Client: The target is a CRISPR-associated endoribonuclease from Bacteroidota: MRFKLILIIDRNTKGDRIPLNYQYAASSLIYRILSNSGSEFSSWLHENGFQDDQRRFKLFTFSRLFMPRYSIEGPYLKILSNTVEWYISFLPDRSTQEFVQGLFREQSFELGDRRANIRFRVQSVEMLPSPVFTETMVFETLSPACIVRQEDDGSEKYISPDHPDATDIVRLNLLNKYRAFYGHDFPEERFPFYLRALTKPRSSLIAIKEGTPQESKIRGFMCRFELTAPLELVKIMYETGLGSKNSQGFGMSEDATNR

The starting nanobody, numbered sequentially, is: QVQLVESGGGVVQAGGSLRLSCAASGSTFSIYVMAWYRQAPGNVRRLVAAINVFFGITNYEDSVRGRFTISRDNAENTVSLQMNSLKPEDTAIYYCNVLLVDDDFDRSYDSWGQGTQVTVSS

The two are predicted to dock like this:
């Protein structure tokens, strides 16, 4: 279930700039908002069949921030518009509209760091209708897709969506999300599955856990792509994102089949 | 690497009860399924019971349904098999199995315990 947030900038409380690399801060913000709801978050998870007491919920993703007017000032994004659009998508769909709208309605929060941050107020939370899912669809990324290949030496390599290995990695990732969500293996052993980049993928480098001992730089890719898969795997990709690290703001994609 | 510690095997008379336990530790991966398999001499390893850790959905081999109960403790990542009304044909090595998936869903694997002997005398 996908939501469009309209955010208003409170220029009287904080500034008009955030770090250009704001994605990890946005992920941390979402988890803080979820965690602060307490029993409402636990009840929503349980209603959707989750019994994990550790709250390891990761079956969601989010977009970049979209605004009509901005400027880049060194390492900072200066927002010149009064409103910002932000998209968030969750795989669970039971009571999700009530939960998400209740969670973000009239919410006020800060995004950024100690030197540059913006106070946002949520103006609206709109549930978006799902596309008509088909077994072959065209998508466009709304946040960078992260596709991770595990190397024999234990290191990770971030590969492009047009890399020969990308299809099998994404297939395994979606099957693992299916197992995590439904609690059983995907019922078909063999099925058509194909990922095809339709534009030259453009890379972005995103810092994760910045300022901690576990800080890392993650490479993600923006592109238009075609996915051929069983309907439930297409839906899982749509709601959770393409590839890895989705709850950190990677791989959110929109339907682009008729564009 | 995940470590599986099995306990509770032994010798029991027909009609008796045993409780097997398996504790999983040392993995950064999430456990999705916990299961017990058994292997009698000269036979293949077969599923006895499985539990999905998210939904609590259980699956049992037909020959043990109603006699065996699989359960887990989420706080300790422990699965138990309560075996009641034991029969000589239940004599086997019992193996703990877990299915693990990483937090980013990129990797999955099964892990196996060393096995524990259950012997049911007539």
């Amino acid at each position: 279930m996908r939501f469009k947030l309209i955010l208003i900038i409170d220029r009287n409380t904080k500034g008009d700039r955030i770090p250009l690399n704001y994605q990890y801060a946005a992920s941390s913000l979402i988890y803080r908002i979820l965690s602060n709801s307490g029993s409402e978050f636990s009840s929503w998870l349980h209603e959707n069949g989750f019994q994990d007491d550790q709250r390891r919920f990761k079956l969601f993703t989010f977009s970049r921030l979209f605004m009509p007017r901005y400027s880049i000032e060194g390492p900072y994004l200066k927002i010149l518009s009064n409103t910002v659009e932000w998209y968030i998508s969750f795989l669970p769909d039971r009571s999700t509209q009530e939960f998400v709208q209740g969670l973000f309605r009239e919410q006020s929060f800060e995004l950024g760091d100690r030197r540059a941050n913006i106070r946002f107020r949520v103006q609206s939370v709109e549930m978006l209708p799902s596309p008509v899912f088909t077994e072959t669809m065209v998508f466009e990324t709304l946040s960078p897709a992260c596709i991770v290949r595990q190397e024999d030496d234990g290191s990770e390599k971030y590969i492009s969506p047009d890399h020969p290995d990308a299809t099998d990695i994404v297939r395994l990732n979606l099957l693992n999300k299916y197992r995590a969500f439904y609690g059983h293996d995907f019922p078909e052993e063999r099925f058509p599955f194909y990922l095809r980049a339709l534009t030259k993928p453009r890379s972005s480098l995103i810092a994760i856990k910045e300022g901690t001992p576990q800080e890392s730089k993650i490479r993600g890719f923006m592109c238009r792509f075609e996915l051929t898969a069983p309907l439930e795997l297409v839906k899982i990709m749509y709601e959770t994102g393409l590839g890895s690290k989705n709850s950190q703001g990677f791989g959110m994609s929109e339907d682009a089949t008729n564009r | 690497q995940v470590q599986l510690v099995e306990s509770g095997g032994g010798v029991v008379q027909a009609g008796g009860s045993l409780r097997l336990s398996c504790a999983a530790s040392g993995s950064t991966f999430s456990i999705y399924v916990m299961a017990w398999y058994r292997q009698a001499p000269g036979n293949v390893r077969r599923l006895v019971a499985a539990i999905n850790v998210f939904f609590g959905i259980t699956n049992y081999e037909d020959s043990v349904r109603g006699r065996f109960t699989i359960s887990r403790d989420n706080a300790e990542n422990t699965v138990s098999l309560q075996m009641n009304s034991l029969k000589p044909e239940d004599t086997a090595i019992y193996y703990c199995n877990v299915l693990l998936v990483d937090d980013d869903f990129d990797r999955s694997y099964d892990s196996w315990g060393q096995g524990t002997q259950v012997t049911v005398s007539s």

Consultant: All structures and effects on binding here are a model's predictions, presumably reasonable but not measured.

Client: The first step mutates the binder from G to L at position 56, F to V at 105 and R to L at 107. What happens?

Consultant: Computed binding goes down sharply, and no reliable pose emerges. Binder F105, in CDR3, originally lies against target K58, L59, N176, K177 and A180. Valine may be too small for that site, though the other mutations could contribute.

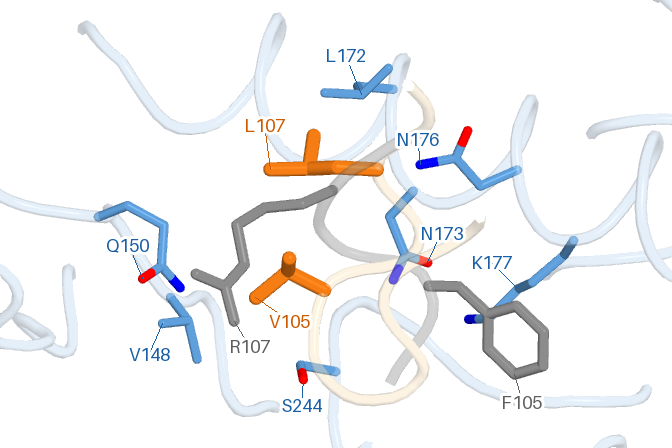
F to V at 105 and R to L at 107 near target Q150 and N176, overlaid on the earlier pose, with old side chains gray, new ones orange and target residues blue. These views use one predicted model apiece and draw its polar contacts as dashes; some don't hold up in repeat predictions, and the text doesn't count them.

Client: What about N to T at 52, F to Y at 55, F to G at 105 and D to S at 106?

Consultant: That ranks lower than the start, with an uncertain pose. Glycine removes the ring at 105, a plausible cost, but nothing isolates it.

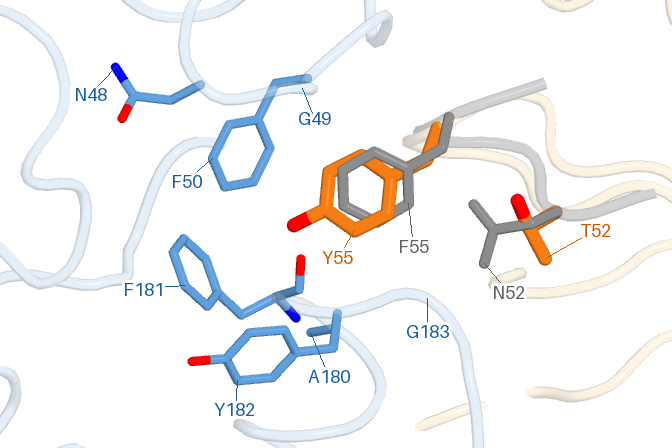
F to Y at 55 and N to T at 52 near target F181, Y182 and G183, overlaid on the earlier pose.

Client: And F to L at 29 with F to Y at 55?

Consultant: This is far superior by the score and becomes the incumbent. In CDR2, residue 55 shifts from target F181, Y182 and G183 to F50, F57 and F181, aromatic partners that suit a ring. Binder F54 gains target R56, while L29 makes no lasting contact. Either mutation could drive the rearrangement.

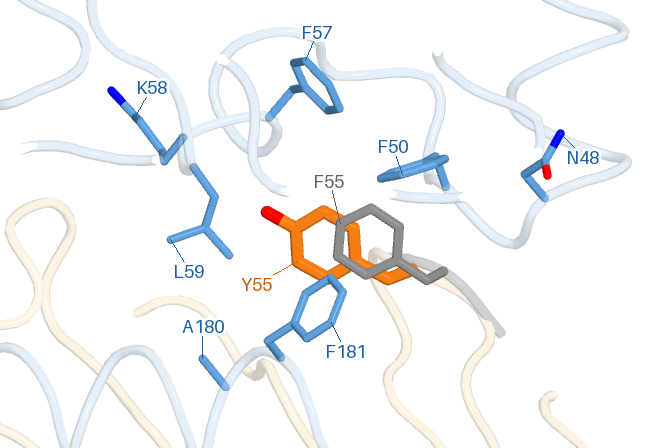
F to Y at 55 among target F50, F57 and F181, with the old binder overlaid on the new pose.

Client: How do V to A at 33, V to A at 53 and F to G at 105 fare?

Consultant: They rank much lower, and the model cannot place the binder confidently. All three remove hydrophobic surface, including V33's contact with target A180 and G183 and the broad footprint of F105.

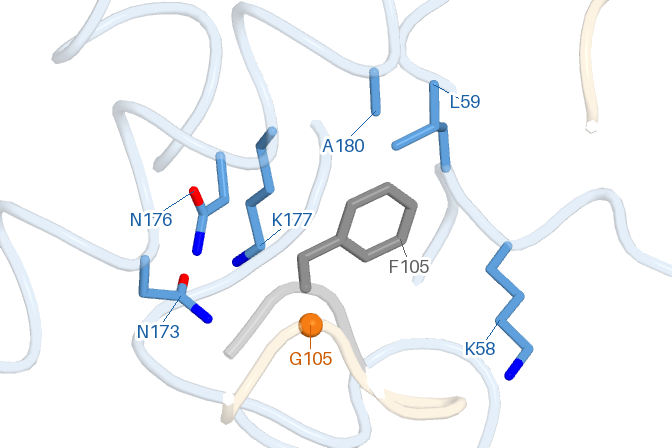
F to G at 105 beside target K58, L59, N176, K177 and A180.

Client: Y to F at 55 with L to Y at 99?

Consultant: Computed binding is essentially unchanged, so the incumbent stays. F55 retains target F57 and F181, suggesting that the ring matters more than the hydroxyl. Y99 keeps target R179, adds A180 and hydrogen-bonds to N176, without a net gain for the pair.

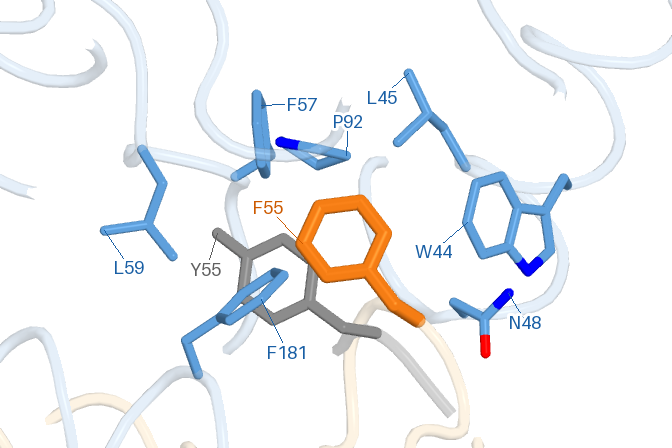
Y to F at 55 near target F57, P92 and F181.

Client: What of F to I at 54, L to W at 99 and D to S at 106?

Consultant: The combination ranks higher and is carried forward. I54 touches target F50 and F57 as well as R56. W99 spreads its broad ring over target N176, R179 and A180, where leucine reaches only R179. Residue 106 trades hydrogen bonds with target N173 and S244 for one with Q150. Fuller packing may explain the gain.

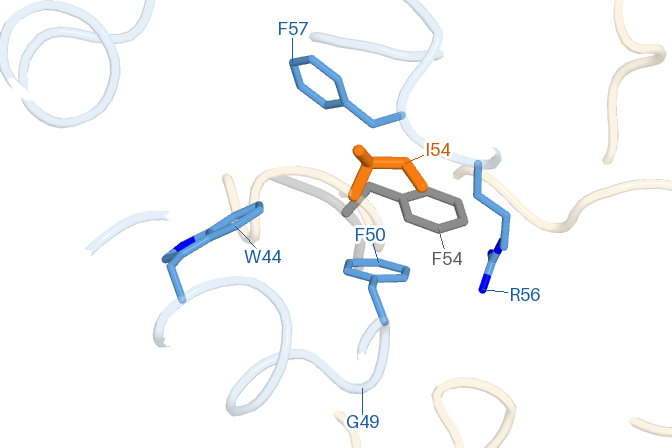
F to I at 54 beside target F50, R56 and F57.

Client: Next come V to F at 33, V to I at 53 and S to I at 106.

Consultant: These are computed to be unfavorable. Despite their added bulk, residue 33 loses target R179 and residue 53 loses F50. I106 rests on target N173, but its side chain cannot hydrogen-bond to Q150. Binder N52 also loses its bond to the target F181 backbone.

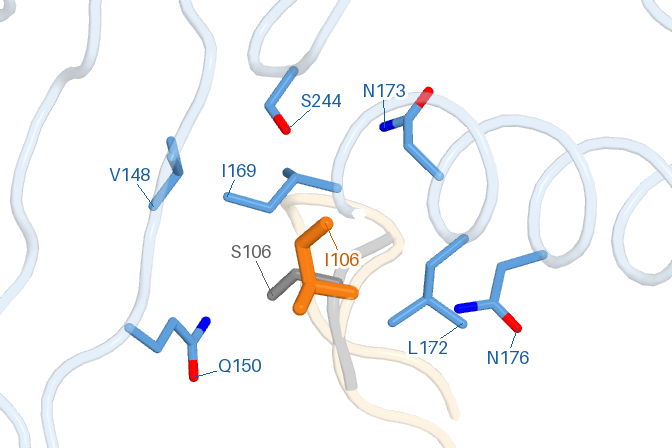
S to I at 106 near target Q150, N173 and N176.

Client: W to K at 99, F to I at 105 and D to N at 110?

Consultant: The variant is far inferior by the score, with no dependable pose. Two rings disappear, and neutralizing binder D110 removes its salt bridge partner's charge match at target R179. Lysine at 99 might also repel that arginine.

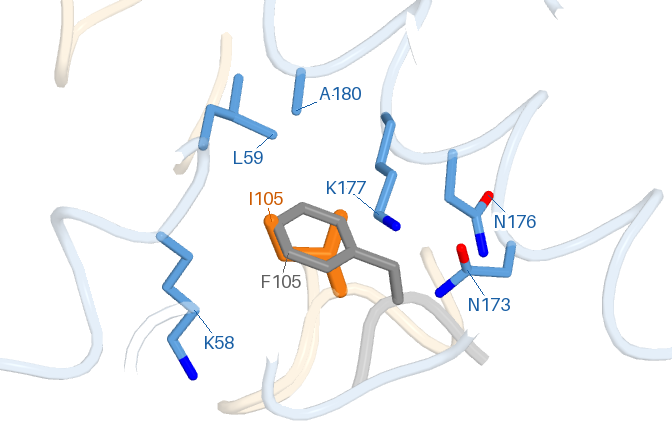
F to I at 105 beside target K58, L59, N176 and A180.

Client: How about I to F at 54, Y to F at 55, I to V at 57 and S to D at 106?

Consultant: Computed binding drops steeply. Residue 55 leaves target W44, F57, L59 and F181 for G49 and F50, and the shorter V57 loses F181. F54 forms backbone bonds with target Q51, and D106 regains N173 and S244. Those apparently cannot offset CDR2 slipping from its hydrophobic patch.

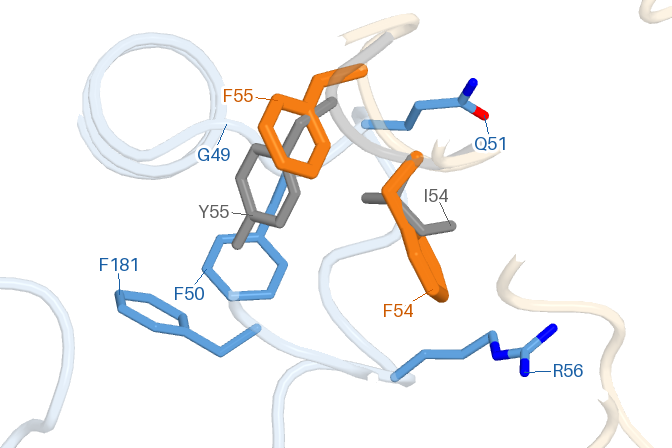
Y to F at 55 and I to F at 54 near target F50, Q51 and R56, with the old binder overlaid on the new pose.

Client: Y to D at 32, I to Q at 54, I to L at 57 and F to P at 105?

Consultant: This ranks far lower. D32 gains a salt bridge with target K58, Q54 bonds to the target backbone, and L57 keeps F181. But P105 packs only against target N173, abandoning the phenylalanine's site, which probably outweighs the new polar contacts.

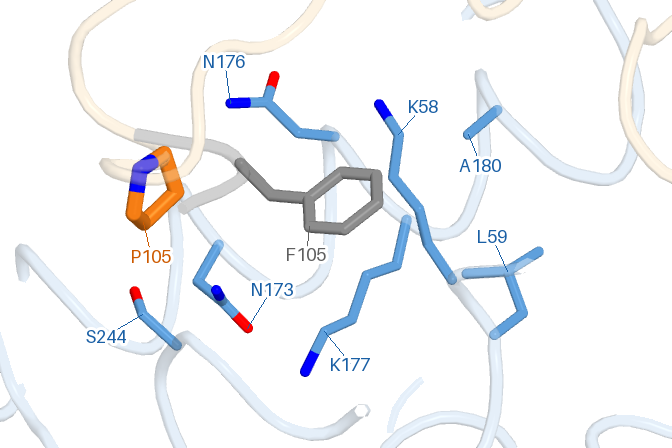
F to P at 105 near target K58, L59, N173 and N176.

Client: And L to G at 100 with R to K at 107?

Consultant: It is about level by the score, leaving the incumbent in place. Residue 100 has no persistent target contact either way. Residue 107 gives up target Q150 and merely grazes N176, so that contact seems dispensable.

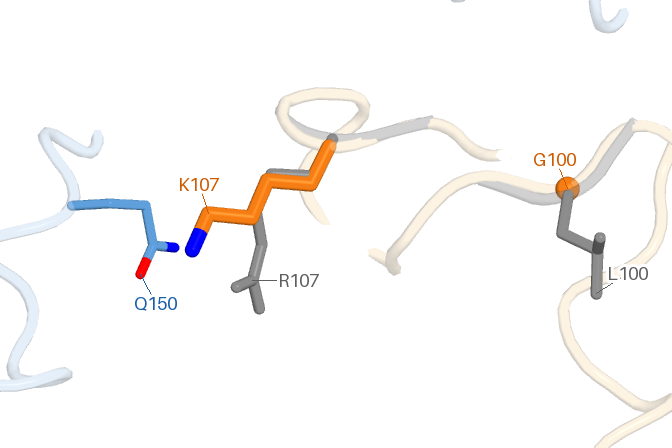
R to K at 107 and L to G at 100, shown with target Q150.

Client: I to E at 54, Y to F at 55 and N to Q at 97?

Consultant: Computed binding goes down. E54 keeps the same target neighbors and bonds to the K58 backbone, F55 retains its patch, and residue 97 still only brushes target R179. The contacts explain little, though putting a charge against target F50 and F57 may be costly.

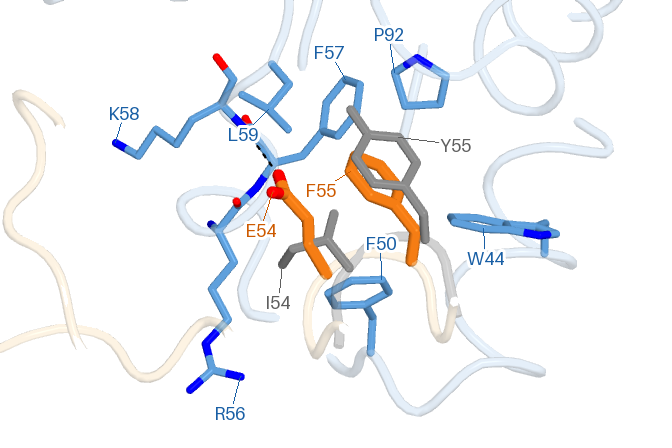
Y to F at 55 and I to E at 54 near target W44, F50, F57 and K58.

Client: W to L at 99, V to Y at 101 and R to H at 107?

Consultant: These are computed to be strongly unfavorable. L99 reaches only target R179, losing N176 and A180. Y101 contacts both of those but apparently cannot substitute for tryptophan, or brings its own cost. H107 keeps target Q150.

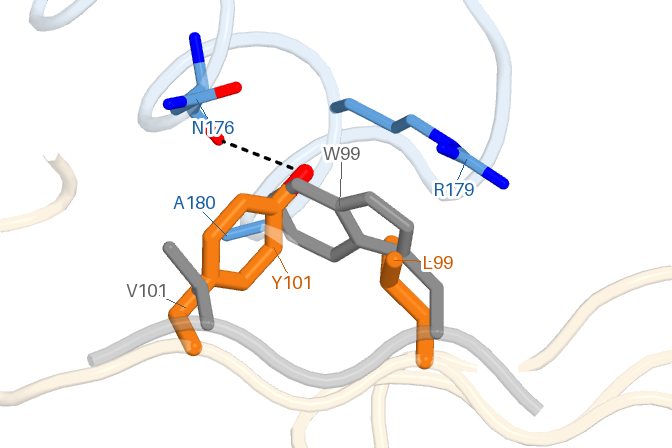
W to L at 99 and V to Y at 101 beside target N176, R179 and A180.

Client: What about S to G at 30, Y to F at 32, N to S at 52 and R to K at 107?

Consultant: This is superior by the score and replaces the incumbent. F32 keeps target A180 but loses a hydrogen bond to the R56 backbone. S52 preserves the bonds to the target A180 and F181 backbone, K107 stays on Q150, and G30 makes no stable contact. Elsewhere, binder L29 gains target Q54, I54 gains W44, and Y55 bonds to the L59 backbone. Smaller side chains may let the loops settle closer.

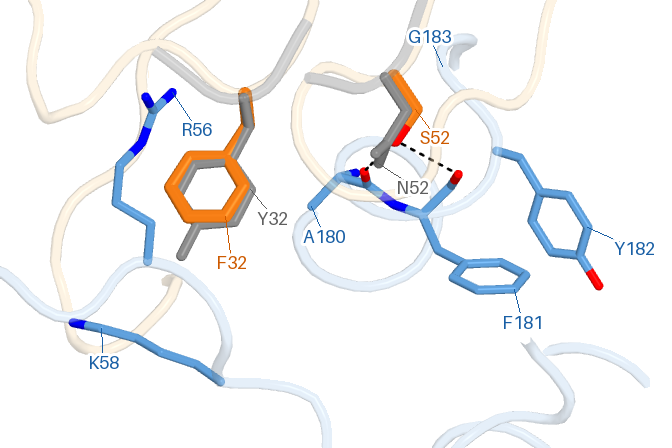
N to S at 52 and Y to F at 32 near target R56, A180 and F181.

Client: Which design is best overall?

Consultant: That last one, which ranks far above the start and has a confidently predicted interface: QVQLVESGGGVVQAGGSLRLSCAASGSTLGIFVMAWYRQAPGNVRRLVAAISVIYGITNYEDSVRGRFTISRDNAENTVSLQMNSLKPEDTAIYYCNVWLVDDDFSKSYDSWGQGTQVTVSS

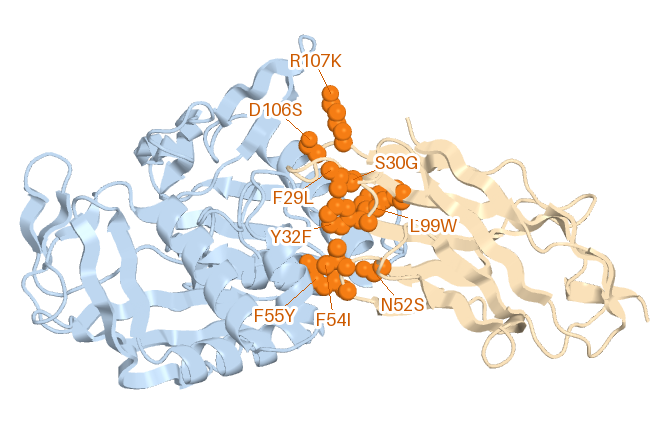
The final complex, with the target pale blue, the binder pale orange and side chains that differ from the start as orange spheres.

Client: So what does this target want?

Consultant: The predictions favor phenylalanine at binder 105, between target K58, L59 and the helix carrying N176 and A180. Every variant replacing it ranks lower, although each carries other mutations too. They also favor tryptophan at 99 across that helix, and in CDR2 a ring at 55 flanked by isoleucines at 54 and 57, covering target W44, F57, L59 and F181.

Around this core, the best design has a small hydrogen-bonding side chain at 52, and aspartates at 103, 104 and 110 pairing with target K58, K245 and R179. Position 100 looks tolerant, and 107 accepts arginine or lysine. The predictions argue against shrinking 99 or 105, putting polar side chains at 54, or adding bulk at 33, 53 and 106 together.